# Fitting an antibody to QslA

The surface this antibody covers on its target, a Pseudomonas protein containing the LasR-specific antiactivator QslA domain, is made of helices, strands and the loops beside them. The binder is an Fv, with a heavy chain (HC) and a light chain (LC).

Target: MGSTQPKHPGEYWGHVAPADGQPGMAMDWPVDCQPAMDAAVRHVERWFDEQGYSSNLWAAFFAGRSEQESYTQRVAYEAAFFWRVQQRLMGTAASAVLHA

Starting design: VH: EVQLQESGPSLVKPSQTLSLTCSVTGDSSSVFYLSWIRKFPGNKLEYMGYISLSGITFYHPSLKSRISITRDTSKNQYYLQLNSVTTEDTATYYCASFPLDVWGAGTTVTVSS VL: DIVLTQSPATLSVTPGDSVSLSCRASQSVSKYLHWYQQKSHESPRLLIKYASQSVSGIPSRFSGSGSGTDFTLSINSVETEDFGMYFCQQLKSDLLTFGGGTKLEIK

Predicted complex (target, then binder):
Amino acid sequence: MGSTQPKHPGEYWGHVAPADGQPGMAMDWPVDCQPAMDAAVRHVERWFDEQGYSSNLWAAFFAGRSEQESYTQRVAYEAAFFWRVQQRLMGTAASAVLHA
Amino acid sequence: EVQLQESGPSLVKPSQTLSLTCSVTGDSSSVFYLSWIRKFPGNKLEYMGYISLSGITFYHPSLKSRISITRDTSKNQYYLQLNSVTTEDTATYYCASFPLDVWGAGTTVTVSS
Amino acid sequence: DIVLTQSPATLSVTPGDSVSLSCRASQSVSKYLHWYQQKSHESPRLLIKYASQSVSGIPSRFSGSGSGTDFTLSINSVETEDFGMYFCQQLKSDLLTFGGGTKLEIK
């Protein structure tokens, strides 16, 4: 996880921390998207780590995305969700945990 | 910075399919979601739908049976198809990137026999 | 559908006047509302994002306020280049919607 970074006035920094030996991602968002991004990361972690949590990754994604407050947070949720999936797949033999 | 440019025919006959392209130049990685919006004669704006990062689409319910939004990420192009057009589809069509701050210049399409 | 009602439909003013344009939502959109200006034969230009946030390159005479269902765009000391159409737009739902617009014209 890198340090938080100040950006343009009126914008909100949001990030996915580095994990599994893979880089994080960060950018400015027009509203506070960090809770949505954190939720995305948690949902990916639970899908990989908790057998029986959800039947499949697609279902976990749509359910979590639908809970986000607005169009903007749903964009951030999607970006963070797939970034975290990429980190798991590239950093480990995570394919062994993709079955429900 | 990102720039958007719509292109396609300016005249389409009723019952045909309207096909438009949105070409993206500059920092295409910042687009995230690409939206299509149209402006009717009389200055009414209608949000038509988007295509997401992962290719998920959302369509205006009134258009859902005849609209398709697709993309070719290797060409940095996004496409709008609207089937079975009528004169009521005459409008100026825009593409816009998330968070709807960057818009193309627009392309005017007339549906006329 | 979230309906946005803009008033007045037309606002006639003299350059130098200060004006307020109203946008009311049929249900709460929190702060997820944009304001656009559109002049003839141009694409919409984002003026204010998320109810009250400034946009780079937009004159400071434009400001926005409100949350929930009632929103206001304020233009302090209208200039001749400000005449045209003004639209509000909500970003709360996936079905994004626009208001019907306010025409700002010279008196």
């Amino acid at each position: 996880m890198g340090s938080t970074q100040p950006k343009h006035p009126g914008e909100y920094w949001g990030h996915v921390a580095p994990a599994d030996g893979q880089p994080g991602m960060a950018m400015d968002w027009p509203v506070d998207c960090q809770p949505a991004m954190d939720a995305a990361v948690r949902h990916v972690e639970r899908w990989f780590d908790e057998q029986g949590y959800s039947s499949n990754l697609w279902a976990a994604f749509f359910a979590g995305r639908s809970e986000q407050e607005s169009y903007t947070q749903r964009v951030a949720y999607e970006a963070a969700f797939f970034w975290r999936v990429q980190q798991r797949l590239m950093g480990t033999a995570a394919s062994a945990v993709l079955h429900a | 910075e990102v720039q958007l440019q719509e292109s396609g025919p300016s005249l389409v006959k009723p019952s045909q399919t309207l096909s438009l392209t949105c070409s993206v130049t500059g920092d295409s990685s910042s687009v995230f979601y690409l939206s299509w919006i149209r402006k009717f004669p009389g200055n009414k704006l209608e949000y038509m739908g988007y295509i997401s990062l992962s290719g998920i689409t959302f369509y205006h319910p009134s258009l859902k049976s005849r609209i398709s939004i697709t993309r070719d990420t290797s060409k940095n192009q996004y496409y709008l198809q609207l089937n079975s057009v009528t004169t009521e589809d005459t409008a100026t069509y825009y593409c816009a990137s998330f968070p709807l701050d960057v818009w193309g210049a627009g392309t005017t399409v007339t549906v006329s026999s | 559908d979230i309906v946005l009602t803009q008033s007045p439909a037309t606002l006639s003013v003299t350059p130098g006047d200060s004006v307020s344009l109203s946008c009311r939502a049929s249900q709460s959109v929190s702060k997820y509302l944009h304001w656009y200006q559109q002049k003839s034969h141009e694409s919409p230009r984002l003026l204010i994002k998320y109810a009250s946030q400034s946009v780079s390159g937009i004159p400071s005479r434009f400001s926005g306020s409100g949350s929930g269902t009632d929103f206001t765009l304020s233009i302090n000391s209208v200039e001749t280049e400000d005449f045209g159409m003004y639209f509000c737009q909500q970003l709360k739902s996936d079905l994004l919607t626009f208001g019907g617009g306010t025409k700002l014209e010279i008196k």

Numbering runs sequentially along each chain, not by an antibody scheme. Binder residues carry HC or LC; all others belong to the target. Every structure and every effect on binding here is computed, not measured. Each mutant is made from, and compared with, the working design, the best one so far.

## HC CDR1 and LC CDR3

Is HC F32V with LC S93K an improvement or a regression?

Prediction: a large regression. HC Phe32 rests against Met27, Trp29 and Val75, while LC Ser93 only grazes Tyr71 and Arg74. The mutant cannot be placed reliably, so its contacts are unknown.

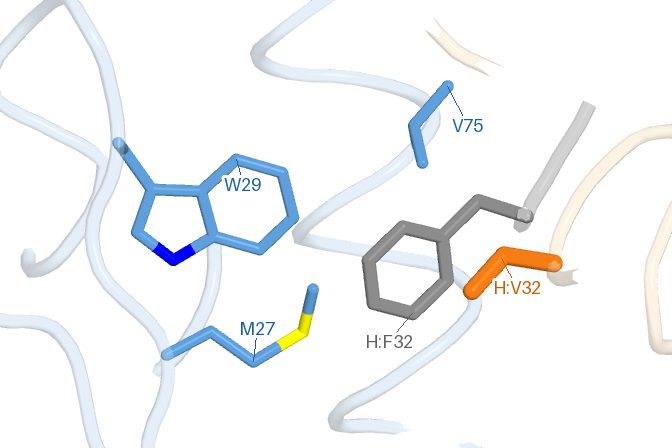
HC F32V beside Met27, Trp29 and Val75, with the old side chain gray, the new one orange and target residues blue. Here and below, any dashes link polar atoms that lie close in one sampled model; some don't hold up in repeat predictions, and the text doesn't count them.

Does binding go up, go down or stay flat after HC F32V alone?

Prediction: down. Valine may cover the hydrophobic patch less fully than the ring, though the pose is again uncertain. The milder loss suggests that LC Lys93 added to the previous one.

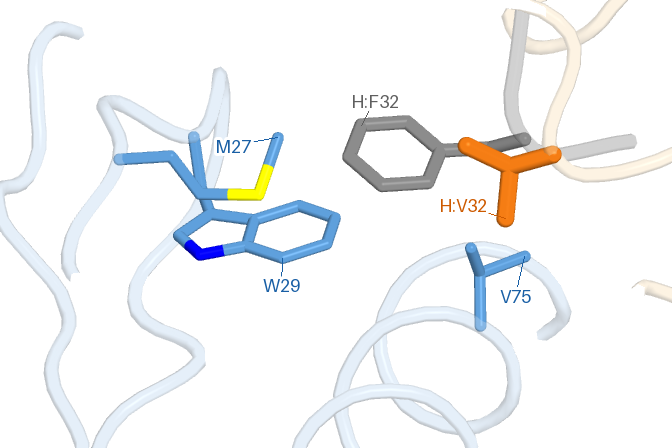
HC F32V with Met27, Trp29 and Val75.

Does HC F32V with LC L91E compromise binding?

Prediction: no, it strengthens it greatly. HC Val32 touches Met27 and Val75 but not Trp29. LC Glu91 keeps leucine's packing and backbone hydrogen bond with Tyr71, and adds hydrogen bonds to Ser70 and to both the side chain and backbone of Thr72. Since HC F32V alone loses ground, the gain points to the glutamate, whose carboxylate can accept bonds that a leucine side chain cannot. Both replacements enter the working design.

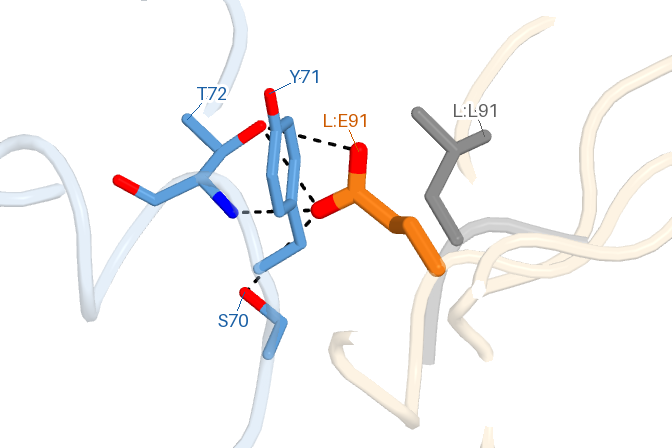
LC L91E with Ser70, Tyr71 and Thr72.

## Around Tyr71, Arg65 and Glu78

Which label fits HC S35V: beneficial, detrimental or neutral?

Prediction: detrimental. Serine brushes Tyr71, and valine makes no lasting contact with the target. So small a change at the interface leaves the loss unexplained.

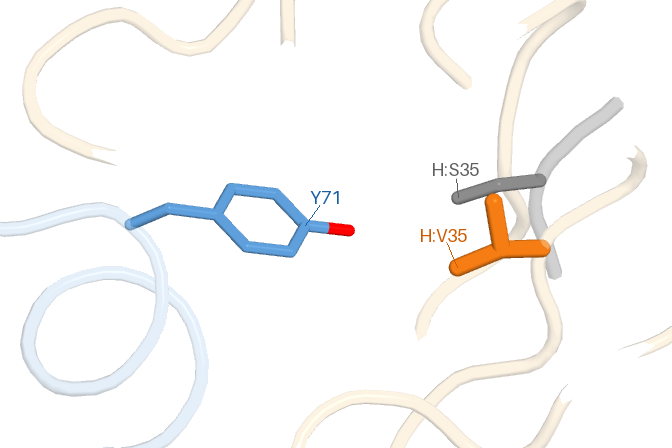
HC S35V near Tyr71.

Is HC Y50K a step forward or back?

Prediction: a long step back. Tyrosine hydrogen-bonds to Arg65 and lies against Tyr71, whereas lysine brings a positive charge close to Arg65. Repulsion may be why the binder shifts and HC Ser52 and HC Ser54 lose hydrogen bonds to Glu78.

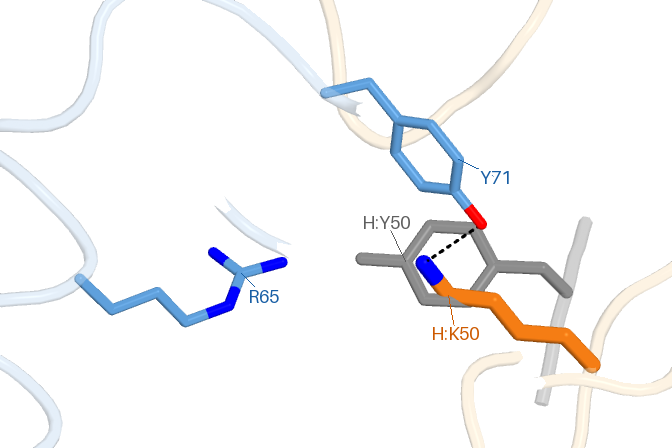
HC Y50K with Arg65 and Tyr71.

Up, down or flat: where does binding go after HC Y33G with LC D94N?

Prediction: down. Glycine gives up tyrosine's hydrogen bonds to Arg65 and Glu78 and its packing on Tyr71, Val75 and Glu78. Neutral asparagine trades salt bridges with Arg65 and Arg74 for a hydrogen bond to Arg74. Either loss could be responsible.

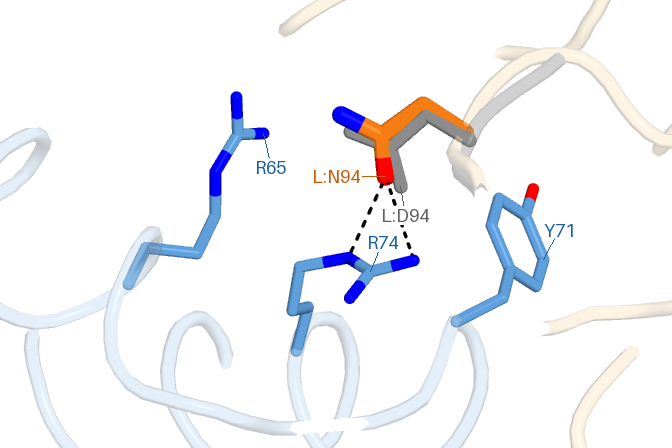
LC D94N with Arg65, Tyr71 and Arg74.

Does binding suffer from HC Y33F with LC Y50T?

Prediction: yes, severely. Lacking the hydroxyl, HC Phe33 bonds to neither Arg65 nor Glu78 and packs only against Val75. LC Thr50 keeps Val31 but loses tyrosine's contact with Pro30 and its hydrogen bond to Thr72. The two effects cannot be separated.

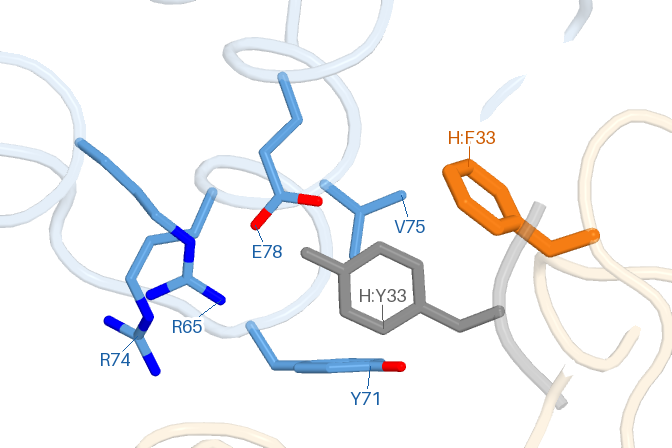
HC Y33F with Arg65, Tyr71, Arg74, Val75 and Glu78.

## The CDR2 loops and LC CDR3

Is LC S52T with LC E91S beneficial, detrimental or neutral?

Prediction: strongly detrimental. No dependable pose emerges. LC Ser52 has no regular contact to lose, so suspicion falls on LC Ser91, which may be too short to bridge Ser70 and Thr72.

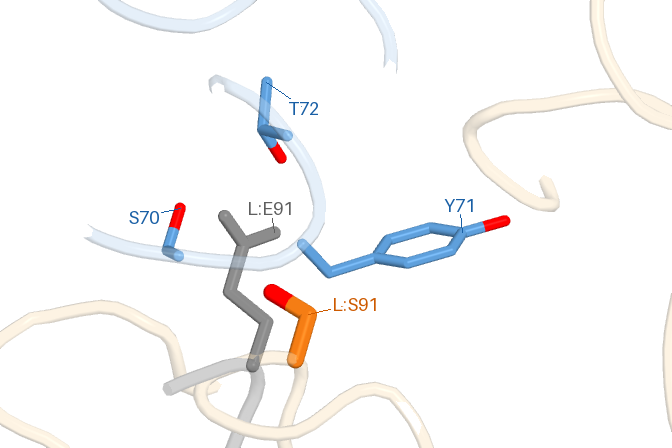
LC E91S with Ser70, Tyr71 and Thr72.

Does HC S54V with LC K92Y improve on the working design or fall behind it?

Prediction: it falls behind. HC Val54 still meets Phe82 but loses serine's hydrogen bonds to Glu78. LC Tyr92 retains the backbone bond to Arg74, which needs no particular side chain. The lost polar contacts may matter, but neither replacement is tested alone.

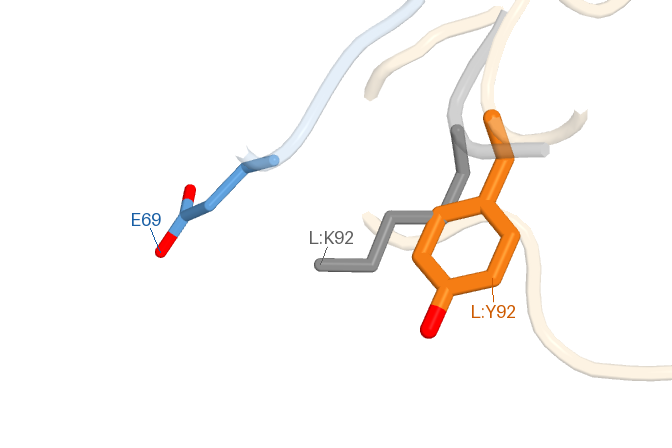
LC K92Y near Glu69.

Does binding rise, fall or hold after HC Y50S?

Prediction: it rises. Serine keeps contact with Tyr71 and gives up the bond to Arg65. Nearby, HC Val32 gains Trp29, HC Ser52 gains Val75 and HC Leu53 gains Met27, although HC Tyr33 and HC Ser54 lose hydrogen bonds to Glu78. A small, uncharged residue perhaps lets the loops settle onto the hydrophobic patch without the repulsion lysine brings. This mutant becomes the working design.

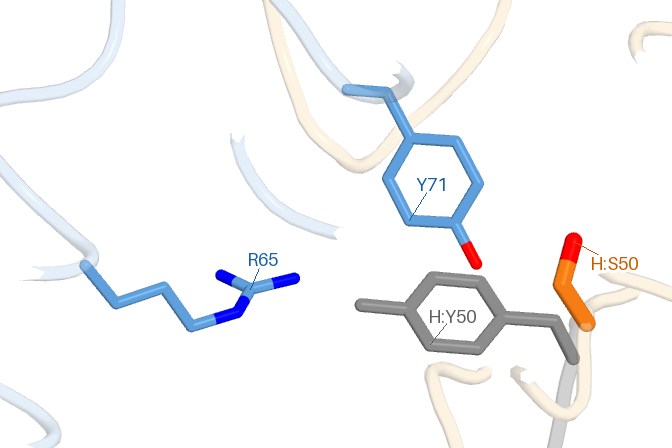
HC Y50S with Arg65 and Tyr71.

## Around Ser70, Tyr71 and Thr72

Does LC E91A weaken binding?

Prediction: yes, greatly. Alanine loses the hydrogen bonds to Ser70, Tyr71 and Thr72, and only skims Pro30 and Val31 as the binder moves. This single replacement suggests that the glutamate anchors the pose.

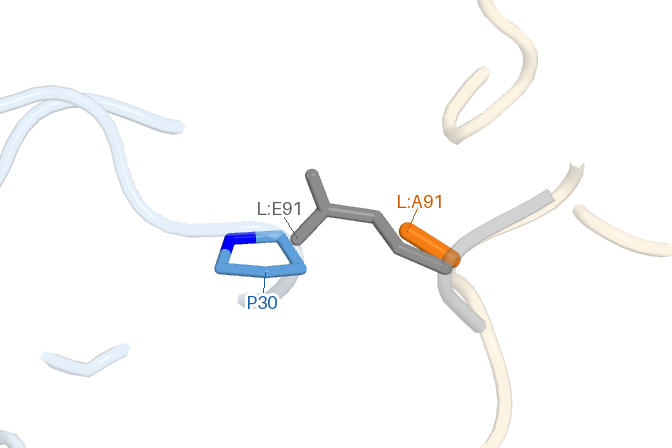
LC E91A near Pro30, with the old binder laid onto the new pose.

How would you label LC K31P with LC E91D: helpful, harmful or neutral?

Prediction: harmful. Proline drops a faint contact with Val31. Aspartate keeps the charge, the Tyr71 backbone bond and a bond to Thr72, but misses Ser70 and the Thr72 backbone. Being one carbon shorter may limit its reach, though proline could also contribute.

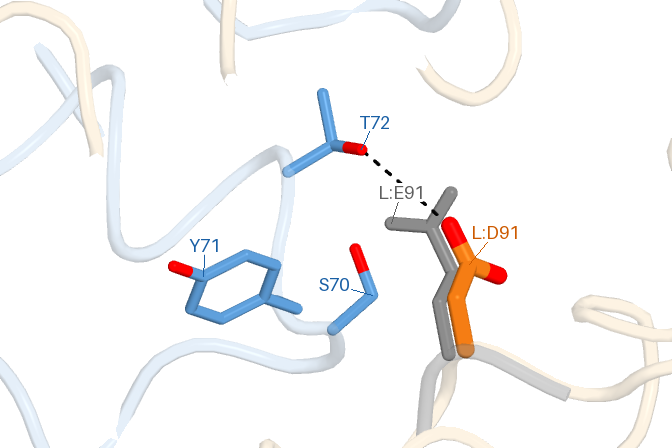
LC E91D with Ser70, Tyr71 and Thr72.

Is HC V32L with LC E91L an improvement or a regression?

Prediction: a large regression. HC Leu32 adds Val75 to its contacts with Met27 and Trp29. LC Leu91 holds Tyr71 but bonds to neither Ser70 nor Thr72. The extra packing apparently cannot make up for those bonds.

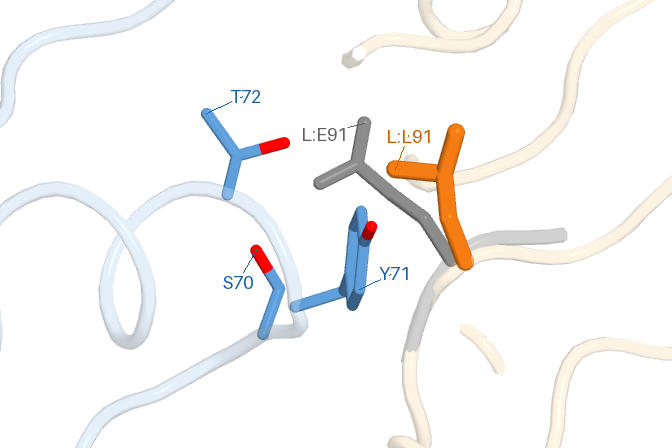
LC E91L with Ser70, Tyr71 and Thr72.

Is binding up, down or flat after LC E91I?

Prediction: far down. Only the backbone bond to Tyr71 survives at this position, and the binder shifts. With no other replacement involved, the missing polar side chain is the likely cause.

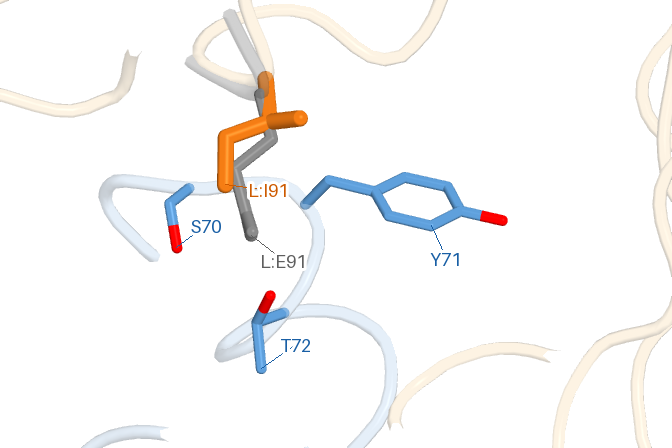
LC E91I with Ser70, Tyr71 and Thr72.

Is binding compromised by LC E91L with LC L96V?

Prediction: yes, badly. Leucine removes the carboxylate that binds Ser70 and Thr72, and valine shortens a side chain that leans on Tyr71. The mutant's pose is too uncertain to show what remains.

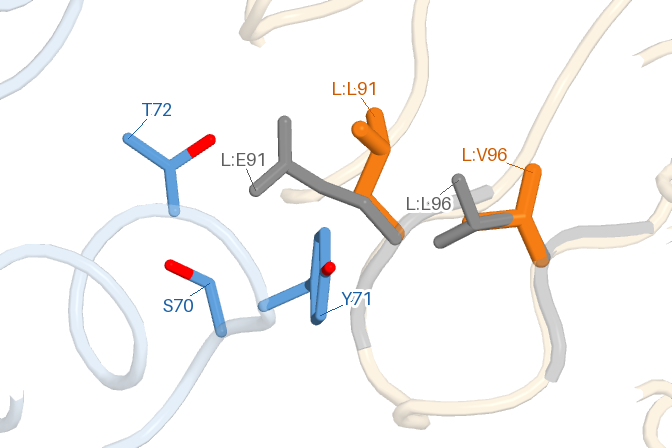
LC E91L and LC L96V with Ser70, Tyr71 and Thr72, the mutant laid onto the earlier design's pose.

## Tyr71 from both chains

Is HC Y33A with HC S52H beneficial, detrimental or neutral?

Prediction: about neutral. Alanine loses tyrosine's packing on Tyr71. HC His52 gives up serine's contact with Val75, but packs against and hydrogen-bonds to both Tyr71 and Glu78. One ring may be standing in for the other. The working design stays unchanged.

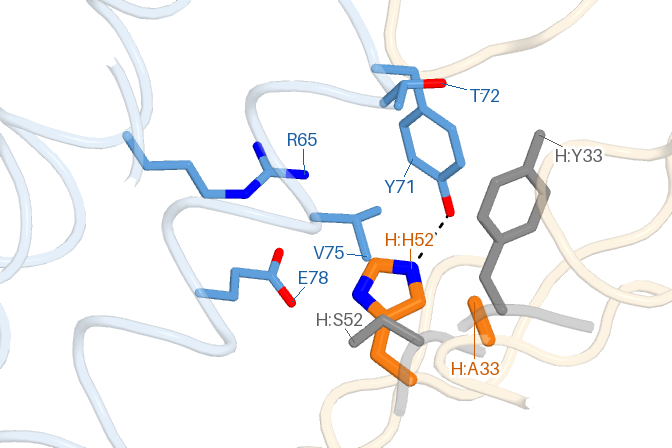
HC S52H and HC Y33A with Arg65, Tyr71, Thr72, Val75 and Glu78.

Does LC E91V with LC S93G gain or lose ground?

Prediction: it loses a great deal. Valine replaces glutamate's network with just a backbone bond to Thr72, and the binder moves. Glycine still brushes Tyr71 but no longer Arg74. The result resembles the other nonpolar replacements at LC position 91, although glycine's share is unknown.

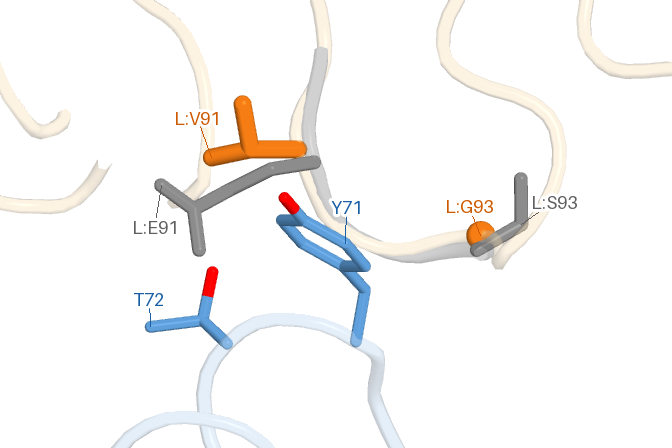
LC E91V and LC S93G with Tyr71 and Thr72, the old binder laid onto the new pose.

## What this target wants

The best design carries HC F32V, HC Y50S and LC L91E. It is predicted to bind far better than the start, and its interface is modelled with confidence.

Final design: VH: EVQLQESGPSLVKPSQTLSLTCSVTGDSSSVVYLSWIRKFPGNKLEYMGSISLSGITFYHPSLKSRISITRDTSKNQYYLQLNSVTTEDTATYYCASFPLDVWGAGTTVTVSS VL: DIVLTQSPATLSVTPGDSVSLSCRASQSVSKYLHWYQQKSHESPRLLIKYASQSVSGIPSRFSGSGSGTDFTLSINSVETEDFGMYFCQQEKSDLLTFGGGTKLEIK

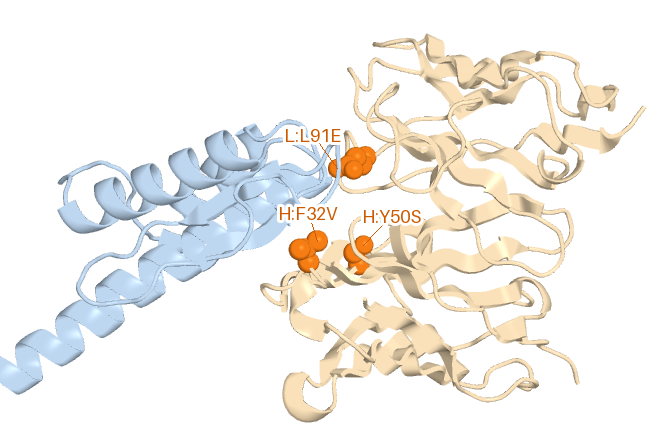
The whole final complex, with the target pale blue, the binder pale orange and the side chains that differ from the start as orange spheres.

Above all, the predictions favor glutamate at LC 91, long and polar enough to bond to Ser70 and Thr72 while its backbone holds Tyr71. At HC 50 they prefer small, neutral serine. HC Tyr33, LC Leu96 and LC Asp94 also surround Tyr71, and histidine at HC 52 may substitute for the HC 33 ring.

HC Val32, HC Leu53, HC Phe98 and HC Pro99 cover the hydrophobic patch of Met27, Trp29 and Pro30, though the valine shows no benefit by itself. The favored design also keeps an acid at LC 94 facing Arg65 and Arg74, tyrosine at LC 50 against Pro30 and Thr72, and serine at HC 54. Support for those three comes only from paired replacements.

The predictions argue against short or nonpolar side chains at LC 91, a positive charge at HC 50 beside Arg65, and valine at HC 35.